# Shaping a minibinder for a thioredoxin domain

How can a small protein cover exposed hydrophobic side chains while also satisfying the positive charges and backbone polar groups around them? That is the problem posed by this site on a thioredoxin domain-containing protein from Bradyrhizobium. All structures and binding outcomes here are computer predictions, not measurements.

Target sequence: MIRLVLILCALATWTPVRAADFVPSAPKEIDYVVRDRNGDGHAAAEFAARLTVLHFWASWCVPCRVELPALSALQSDLGREGVRVVAVSIDRLGWDAIDRTTSKLGVRDLELYHDRDREAAVALDVAALPTTILVDAQGREVARMRGQGEWTDPGLRRELLSFVSR

Starting binder: MKYKKALIKALKDLNIDADYDDLKMKELDDDDDDYEIYAFSFLNDEGFYYGYLSVDEENEIYFEVYTDDGSPAAFDNVKFKQ

This is the structural model for those sequences.
């Protein structure tokens, strides 16, 4: 194998996806507003859980679409453990693009919000897609991951559960 | 390629250099009704990059760029003008 990138044109699914890791940080209070389907704003406090998995994506983002089904499975599997997945799209095209994409992927159980003007992404310094922010029960960011996660991996799930303490 | 120059300009605005001759770009056969999607790659003095460019019905282009190890390097969107 000369390099994974040298076979870019040979395979339709050739992208060498390396699972990203969460980078822990000192807990930091965060504020943000995201919008529901009616355009109504919802503030950070409304998403409180033992652990909130705040996930930024877009329908035009290829690796974001690839991982969305696994994020839906994460919510289904770990919801009883106090893990709440909140998926925030930065799509300029709005809910038509979001809903078509999630429908094509068979994703039915994700809690979806919209950040059309990138207000939340800017407030949280989201500079890459996908980006996942872990928020503790006190509404503080405790870790983030830039890039695709291996959401079905037992190691990653064990790491998530280690943040659920309390 | 129709979007290649626009991509190179957008990348340069983010301080990522891509020469026209070094940038490879291929349309993906993706069953996506909202976007026309391309894969791209290039090599510059900093290393190898790859990414995706998507075009919506309003001629807005969206792109995402990764370094060799799959780490995201940048994303942005710009209006495409022919």
């Amino acid at each position: 194998m000369i390099r994974l990138v040298l076979i870019l044109c040979a395979l339709a699914t050739w992208t060498p996806v390396r699972a990203a890791d969460f980078v822990p940080s000192a807990p930091k209070e965060i504020d943000y507003v995201v919008r529901d389907r009616n355009g109504d704003g919802h503030a950070a406090a409304e998403f409180a859980a033992r652990l909130t998995v705040l996930h930024f994506w877009a329908s035009w983002c290829v690796p974001c679409r690839v991982e969305l089904p696994a994020l839906s499975a994460l919510q289904s599997d770990l919801g009883r453990e106090g893990v709440r997945v909140v998926a925030v799209s930065i799509d300029r095209l709005g809910w038509d693009a979001i809903d078509r994409t999630t429908s094509k992927l068979g994703v039915r159980d994700l809690e979806l919000y919209h950040d059309r003007d990138r207000e939340a992404a800017v407030a949280l310094d989201v500079a890459a897609l996908p980006t996942t922010i872990l928020v503790d029960a006190q509404g503080r960011e405790v870790a983030r991951m830039r890039g695709q996660g291996e959401w079905t991996d037992p190691g990653l799930r064990r790491e998530l559960l280690s943040f659920v303490s309390r | 390629m129709k979007y290649k120059k626009a991509l190179i300009k957008a990348l340069k605005d983010l301080n990522i250099d891509a020469d026209y001759d070094d940038l490879k770009m291929k349309e993906l056969d993706d069953d996506d009704d909202d976007y026309e999607i391309y894969a791209f790659s290039f090599l510059n003095d900093e290393g190898f990059y790859y990414g995706y460019l998507s075009v919506d019905e309003e001629n807005e282009i969206y792109f995402e760029v990764y370094t060799d190890d799959g780490s995201p390097a940048a994303f942005d969107n710009v209006k495409f003008k022919q």

Each round mutates the working design, the best binder so far, and is compared with it.

## Round 1: p.Tyr50Phe + p.Phe75Leu

Problem: Binder Tyr50, on strand 3, grazes target Thr15 and Pro16. Binder Phe75, on strand 5, rests against target Trp60, Ile90, Arg118 and Ala127 through Leu129. What happens with phenylalanine and leucine, respectively?

Solution: Predicted affinity is lower, so the starting design stays. Phe50 meets target Val17, while Leu75 keeps only Trp60, Ala128 and Leu129. Leucine probably underfills the site, though either mutation could be responsible.

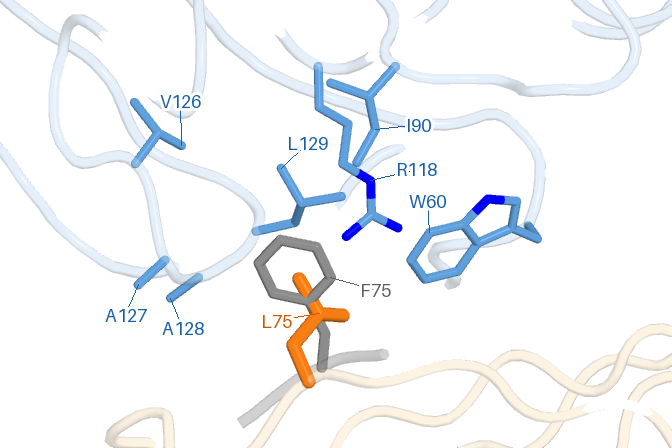
Binder p.Phe75Leu (old side chain gray, new orange) beside target Trp60, Ile90 and Leu129 (blue). Dashes in these pictures mark polar contacts in a single prediction; the text counts only contacts that most of the models share.

## Round 2: p.Ile37Phe + p.Leu43Thr

Problem: On binder strand 2, Ile37 brushes target Val62 and Arg65, and Leu43 has no lasting contact. How do an aromatic ring at 37 and a polar residue at 43 fare?

Solution: Predicted affinity is higher, and both join the working design. Phe37 lies against target Trp60, Val62 and Arg65, while Thr43 stays uninvolved. The ring's greater reach is a plausible cause, but is not tested alone.

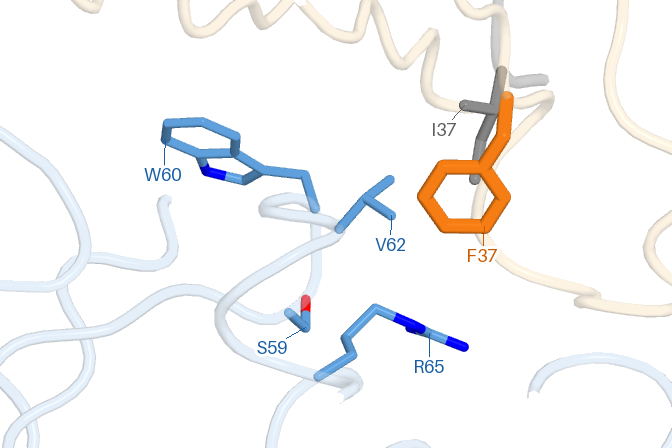
Binder p.Ile37Phe with target Trp60, Val62 and Arg65.

## Round 3: p.Phe75Leu

Problem: Binder Phe75 sits among target Trp60, Ile90 and Ala127 through Leu129. What does leucine do as the only mutation?

Solution: It gives much lower predicted affinity and is dropped. No reliable bound arrangement emerges, but a branched side chain probably cannot replace the ring's broad face.

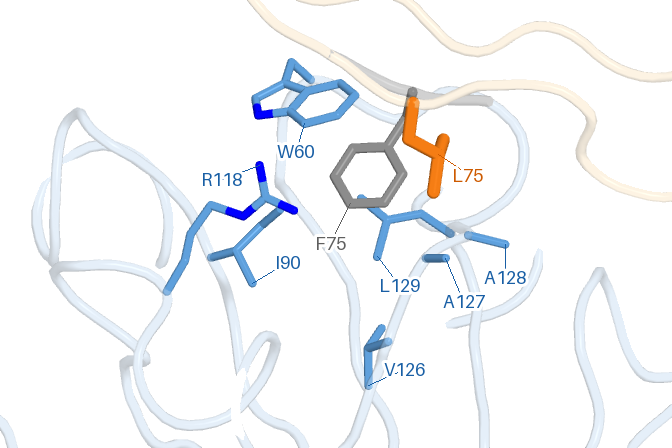
Binder p.Phe75Leu, overlaid on the earlier pose, with target Trp60, Ile90 and Leu129.

## Round 4: p.Tyr35Phe + p.Tyr52Leu

Problem: Binder loop residue Tyr35 hydrogen-bonds to target Ser59 and Asp91 and touches Trp60 and Leu93. Binder Tyr52, on strand 3, covers target Val62 and Pro63. What follows if both become purely hydrophobic?

Solution: Predicted affinity is far lower, and both tyrosines stay. The variant's placement is uncertain. Lost hydrogen bonds at 35, the lost ring at 52, or both could explain it.

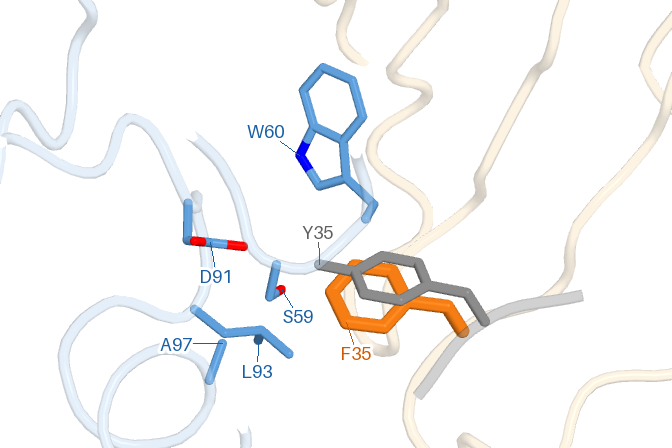
Binder p.Tyr35Phe with target Ser59, Trp60 and Asp91.

## Round 5: p.Asp56Met

Problem: Binder Asp56, on strand 3, forms a salt bridge with target Arg92. How does uncharged methionine compare?

Solution: Aspartate stays, since methionine's predicted affinity is far lower. There is no dependable model of the complex, but a greasy side chain presumably suits this charged neighborhood poorly.

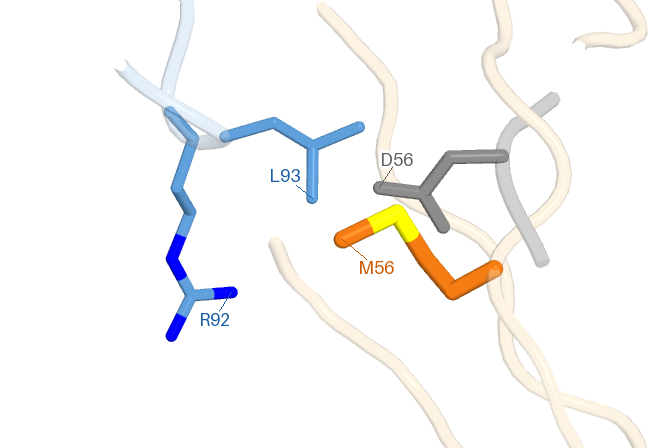
Binder p.Asp56Met with target Arg92 and Leu93.

## Round 6: p.Phe37Tyr

Problem: Binder Phe37 contacts target Trp60, Val62 and Arg65. What does adding a hydroxyl do?

Solution: Predicted affinity is much lower, so phenylalanine remains. The binder cannot be placed with confidence. The hydroxyl may crowd the site or be buried without a hydrogen-bond partner.

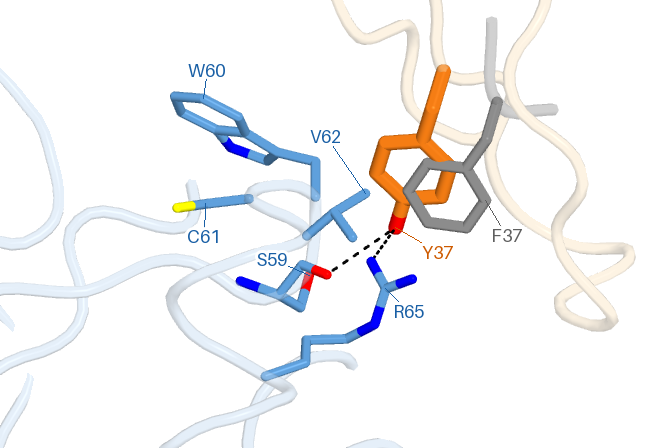
Binder p.Phe37Tyr with target Trp60, Val62 and Arg65.

## Round 7: p.Phe37Ile + p.Phe48Tyr

Problem: Binder Phe37, against target Trp60, Val62 and Arg65, reverts to isoleucine. Binder Phe48, on strand 3 without a regular partner, gains a hydroxyl. What is the net effect?

Solution: Predicted affinity is essentially unchanged, and the working design stands. Ile37 only skims target Val62 and Arg65, Tyr48 grazes target Leu11, and binder Asp56 loses its salt bridge. Either the lost contacts matter little here or Tyr48 compensates.

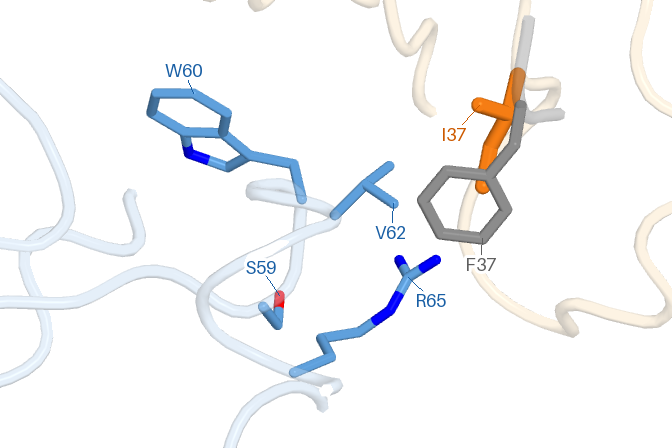
Binder p.Phe37Ile with target Trp60, Val62 and Arg65.

## Round 8: p.Pro72Ala

Problem: Binder loop residue Pro72 touches target Ala128, Arg146 and Gly147, and its backbone hydrogen-bonds to Arg146. What changes with alanine?

Solution: Predicted affinity is far higher, and Ala72 is adopted. It still contacts target Ala128 and Arg146, pairing backbone to backbone with the latter. Unlike proline, alanine has an amide hydrogen and a less restricted backbone, which may help the loop fit this target strand.

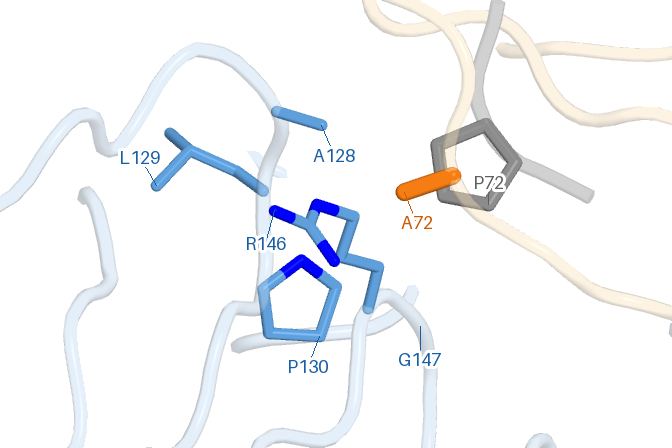
Binder p.Pro72Ala with target Ala128, Arg146 and Gly147.

## Round 9: p.Ala72Arg

Problem: Binder Ala72 lies against target Ala128 and Arg146. How does a long, positive side chain fare there?

Solution: With arginine, predicted affinity is lower, so alanine stays. Arg72 holds no stable contact, and binder Glu64 and Tyr66 lose their packing against target Pro63. Bulk, or repulsion from target Arg146, probably displaces the loop.

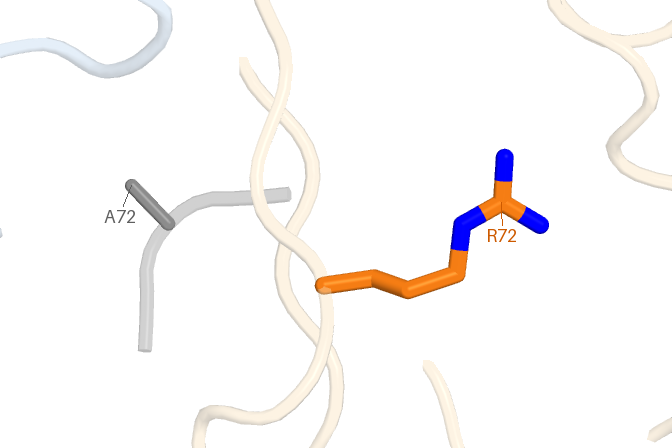
Binder p.Ala72Arg, with the old binder overlaid on the new pose and no target residue near enough to draw.

## Round 10: p.Tyr50Pro + p.Phe75Met

Problem: Binder Tyr50 now has no consistent contact, while Phe75 nestles among target Trp60, Ile90, Arg118 and Ala127 through Leu129. What do proline and methionine bring?

Solution: They bring far lower predicted affinity and are discarded. No trustworthy pose shows why. Proline may disrupt strand 3, and methionine may, like leucine, be a poor substitute for the ring.

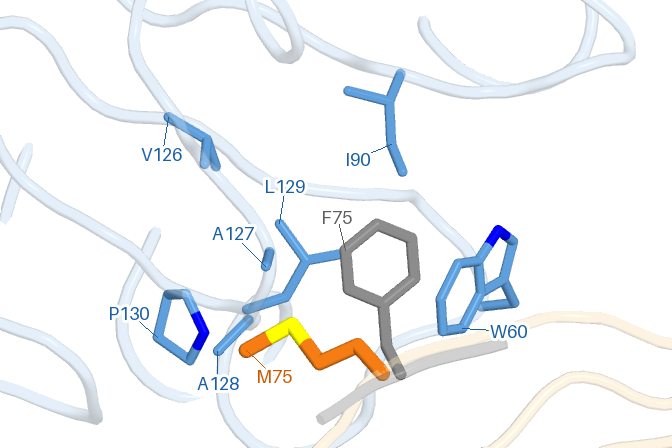
Binder p.Phe75Met, overlaid on the earlier pose, with target Trp60, Ile90 and Leu129.

## Round 11: p.Tyr52Met

Problem: Binder Tyr52 covers target helix residues Val62 and Pro63. How does flexible methionine compare?

Solution: Predicted affinity is much lower, and tyrosine is retained. The binding geometry is unresolved, but aromatic rings often stack well on proline, which may be what methionine misses.

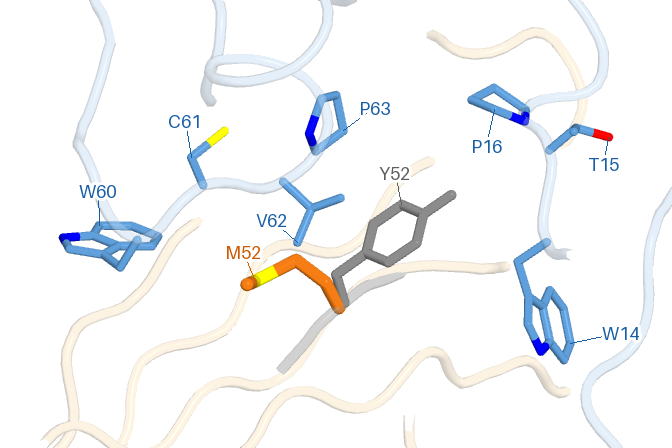
Binder p.Tyr52Met, overlaid on the earlier pose, with target Val62 and Pro63.

## Round 12: p.Met25Leu + p.Tyr62Lys

Problem: Binder Met25, on strand 1, lacks a steady partner. Binder Tyr62, on strand 4, leans on target Trp60 and Arg92 and hydrogen-bonds to that arginine. What results from leucine and lysine?

Solution: Neither is kept, as predicted affinity is far lower. Leu25 brushes target Trp14, and Lys62 retains only target Trp60. New contacts elsewhere, including a salt bridge from binder Glu60 to target Arg92, do not compensate. Replacing a ring with a positive charge near arginine is the likelier cause.

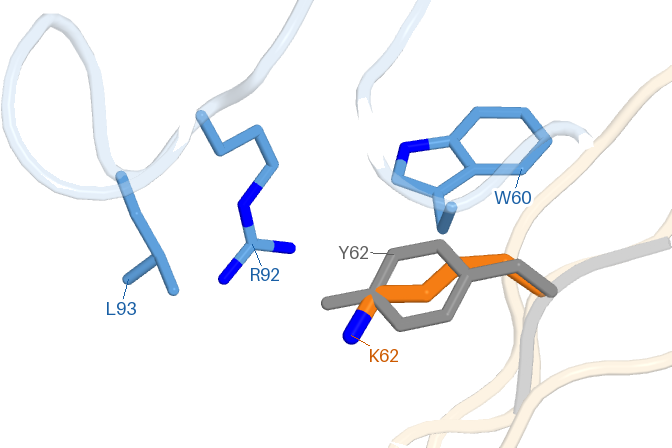
Binder p.Tyr62Lys with target Trp60, Arg92 and Leu93.

## Round 13: p.Ser71Thr

Problem: Binder loop residue Ser71 lightly touches target Arg146. What does an extra methyl group do?

Solution: Predicted affinity is higher, and Thr71 enters the working design. Its touch on target Arg146 is just as light, so the contacts do not explain the gain.

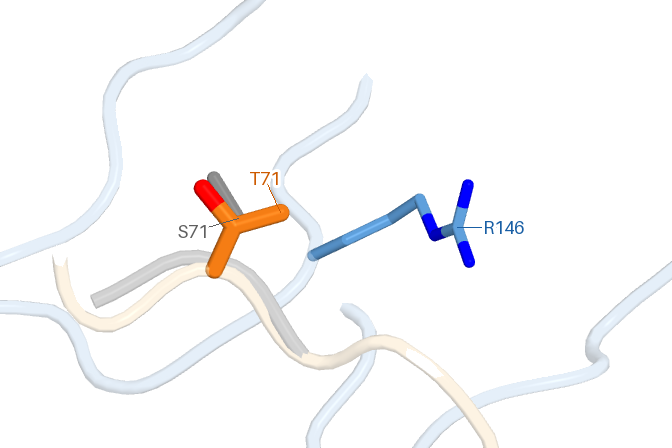
Binder p.Ser71Thr with target Arg146.

## Round 14: p.Asp30Ile + p.Phe40Tyr

Problem: Binder loop residue Asp30 forms a salt bridge with target Lys104. Binder Phe40, on strand 2, makes no lasting contact. What follows from removing the charge and adding a hydroxyl?

Solution: The pair has higher predicted affinity and is carried forward. Ile30 grazes target Val62 and Arg65, Tyr40 remains unengaged, and binder Asp33 now meets target Arg100. The loop may settle differently, but neither mutation can be credited alone.

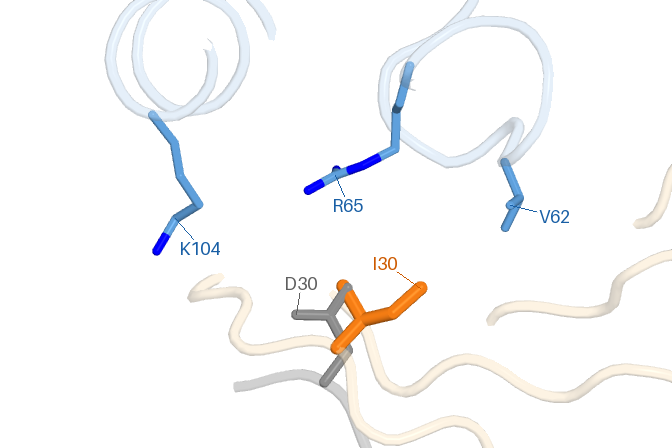
Binder p.Asp30Ile with target Val62, Arg65 and Lys104.

## Round 15: p.Tyr52Leu

Problem: Binder Tyr52 still covers target Val62 and Pro63. How does leucine fare with binder Tyr35 left intact?

Solution: Predicted affinity is far lower, so Tyr52 stays. Leu52 reaches the same residues, but binder Glu64 loses its hydrogen bond to the target Val62 backbone, and binder Phe37 and Tyr62 lose some packing. Salt bridges gained with target Arg92 do not offset this. The ring may help seat its neighbors, as methionine's result also allows.

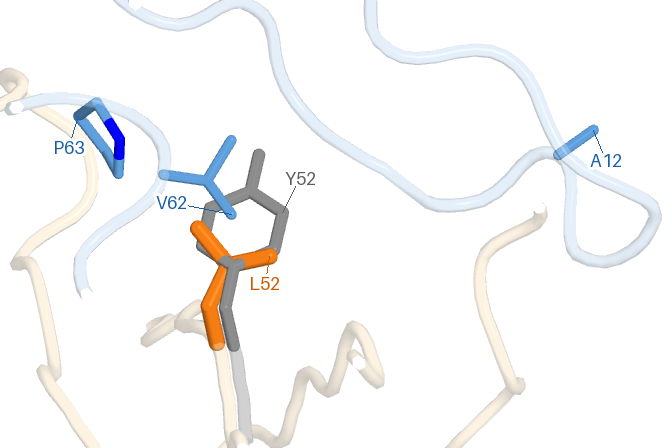
Binder p.Tyr52Leu with target Val62 and Pro63.

## Round 16: p.Phe37Ile + p.Thr71Ser

Problem: Binder Phe37 contacts target Trp60, Val62 and Arg65, and binder Thr71 skims target Arg146. What happens when both revert to their starting residues?

Solution: Predicted affinity is lower, and the working design stands. Ile37 only brushes target Val62 and Arg65, while Ser71 still skims Arg146. Given rounds 7 and 13, losing threonine may account for much of the decline.

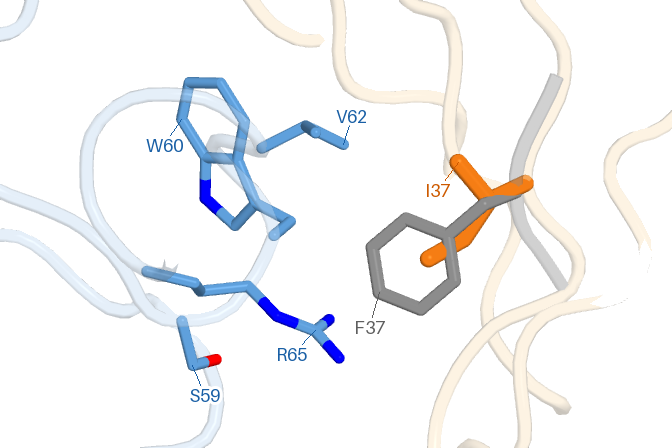
Binder p.Phe37Ile with target Trp60, Val62 and Arg65.

## What this target wants

The best design carries p.Asp30Ile + p.Ile37Phe + p.Phe40Tyr + p.Leu43Thr + p.Ser71Thr + p.Pro72Ala. Its predicted affinity is far higher than the starting binder's, and its interface is confidently modelled.

Final binder: MKYKKALIKALKDLNIDADYDDLKMKELDIDDDDYEFYAYSFTNDEGFYYGYLSVDEENEIYFEVYTDDGTAAAFDNVKFKQ

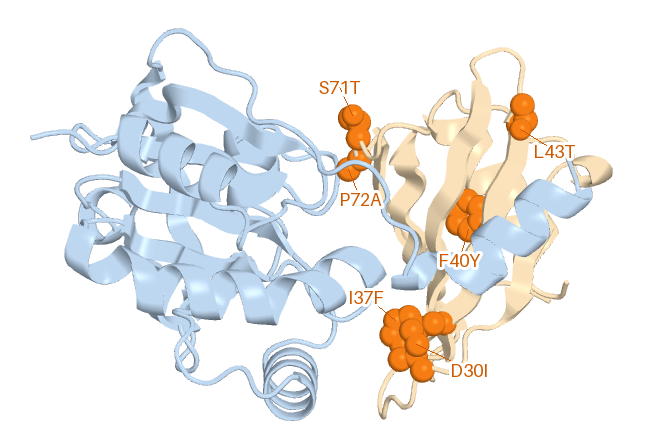
The final complex, with the target pale blue, the binder pale orange and side chains that differ from the start as orange spheres.

The predictions favor aromatic binder residues around target Trp60, Val62 and Pro63. Single mutations support Phe75 and Tyr52, where nonaromatic replacements fare poorly. Tyr35 and Tyr62 combine packing with hydrogen bonds, though each is tested only in a pair. Position 37 favors phenylalanine strongly over tyrosine, and less clearly over isoleucine.

Beside target Arg146, the predictions favor a small binder residue capable of backbone pairing at 72, with threonine at 71. Acidic binder residues complement the positive rim, and aspartate is preferred to methionine at 56, although its salt bridge is absent from the final model. Binder Glu64 and Tyr66 hydrogen-bond to the target backbone but remain untested.

The predictions argue against removing the central rings, adding a hydroxyl at 37, keeping proline at 72, or placing positive charges near target Arg92 and Arg146.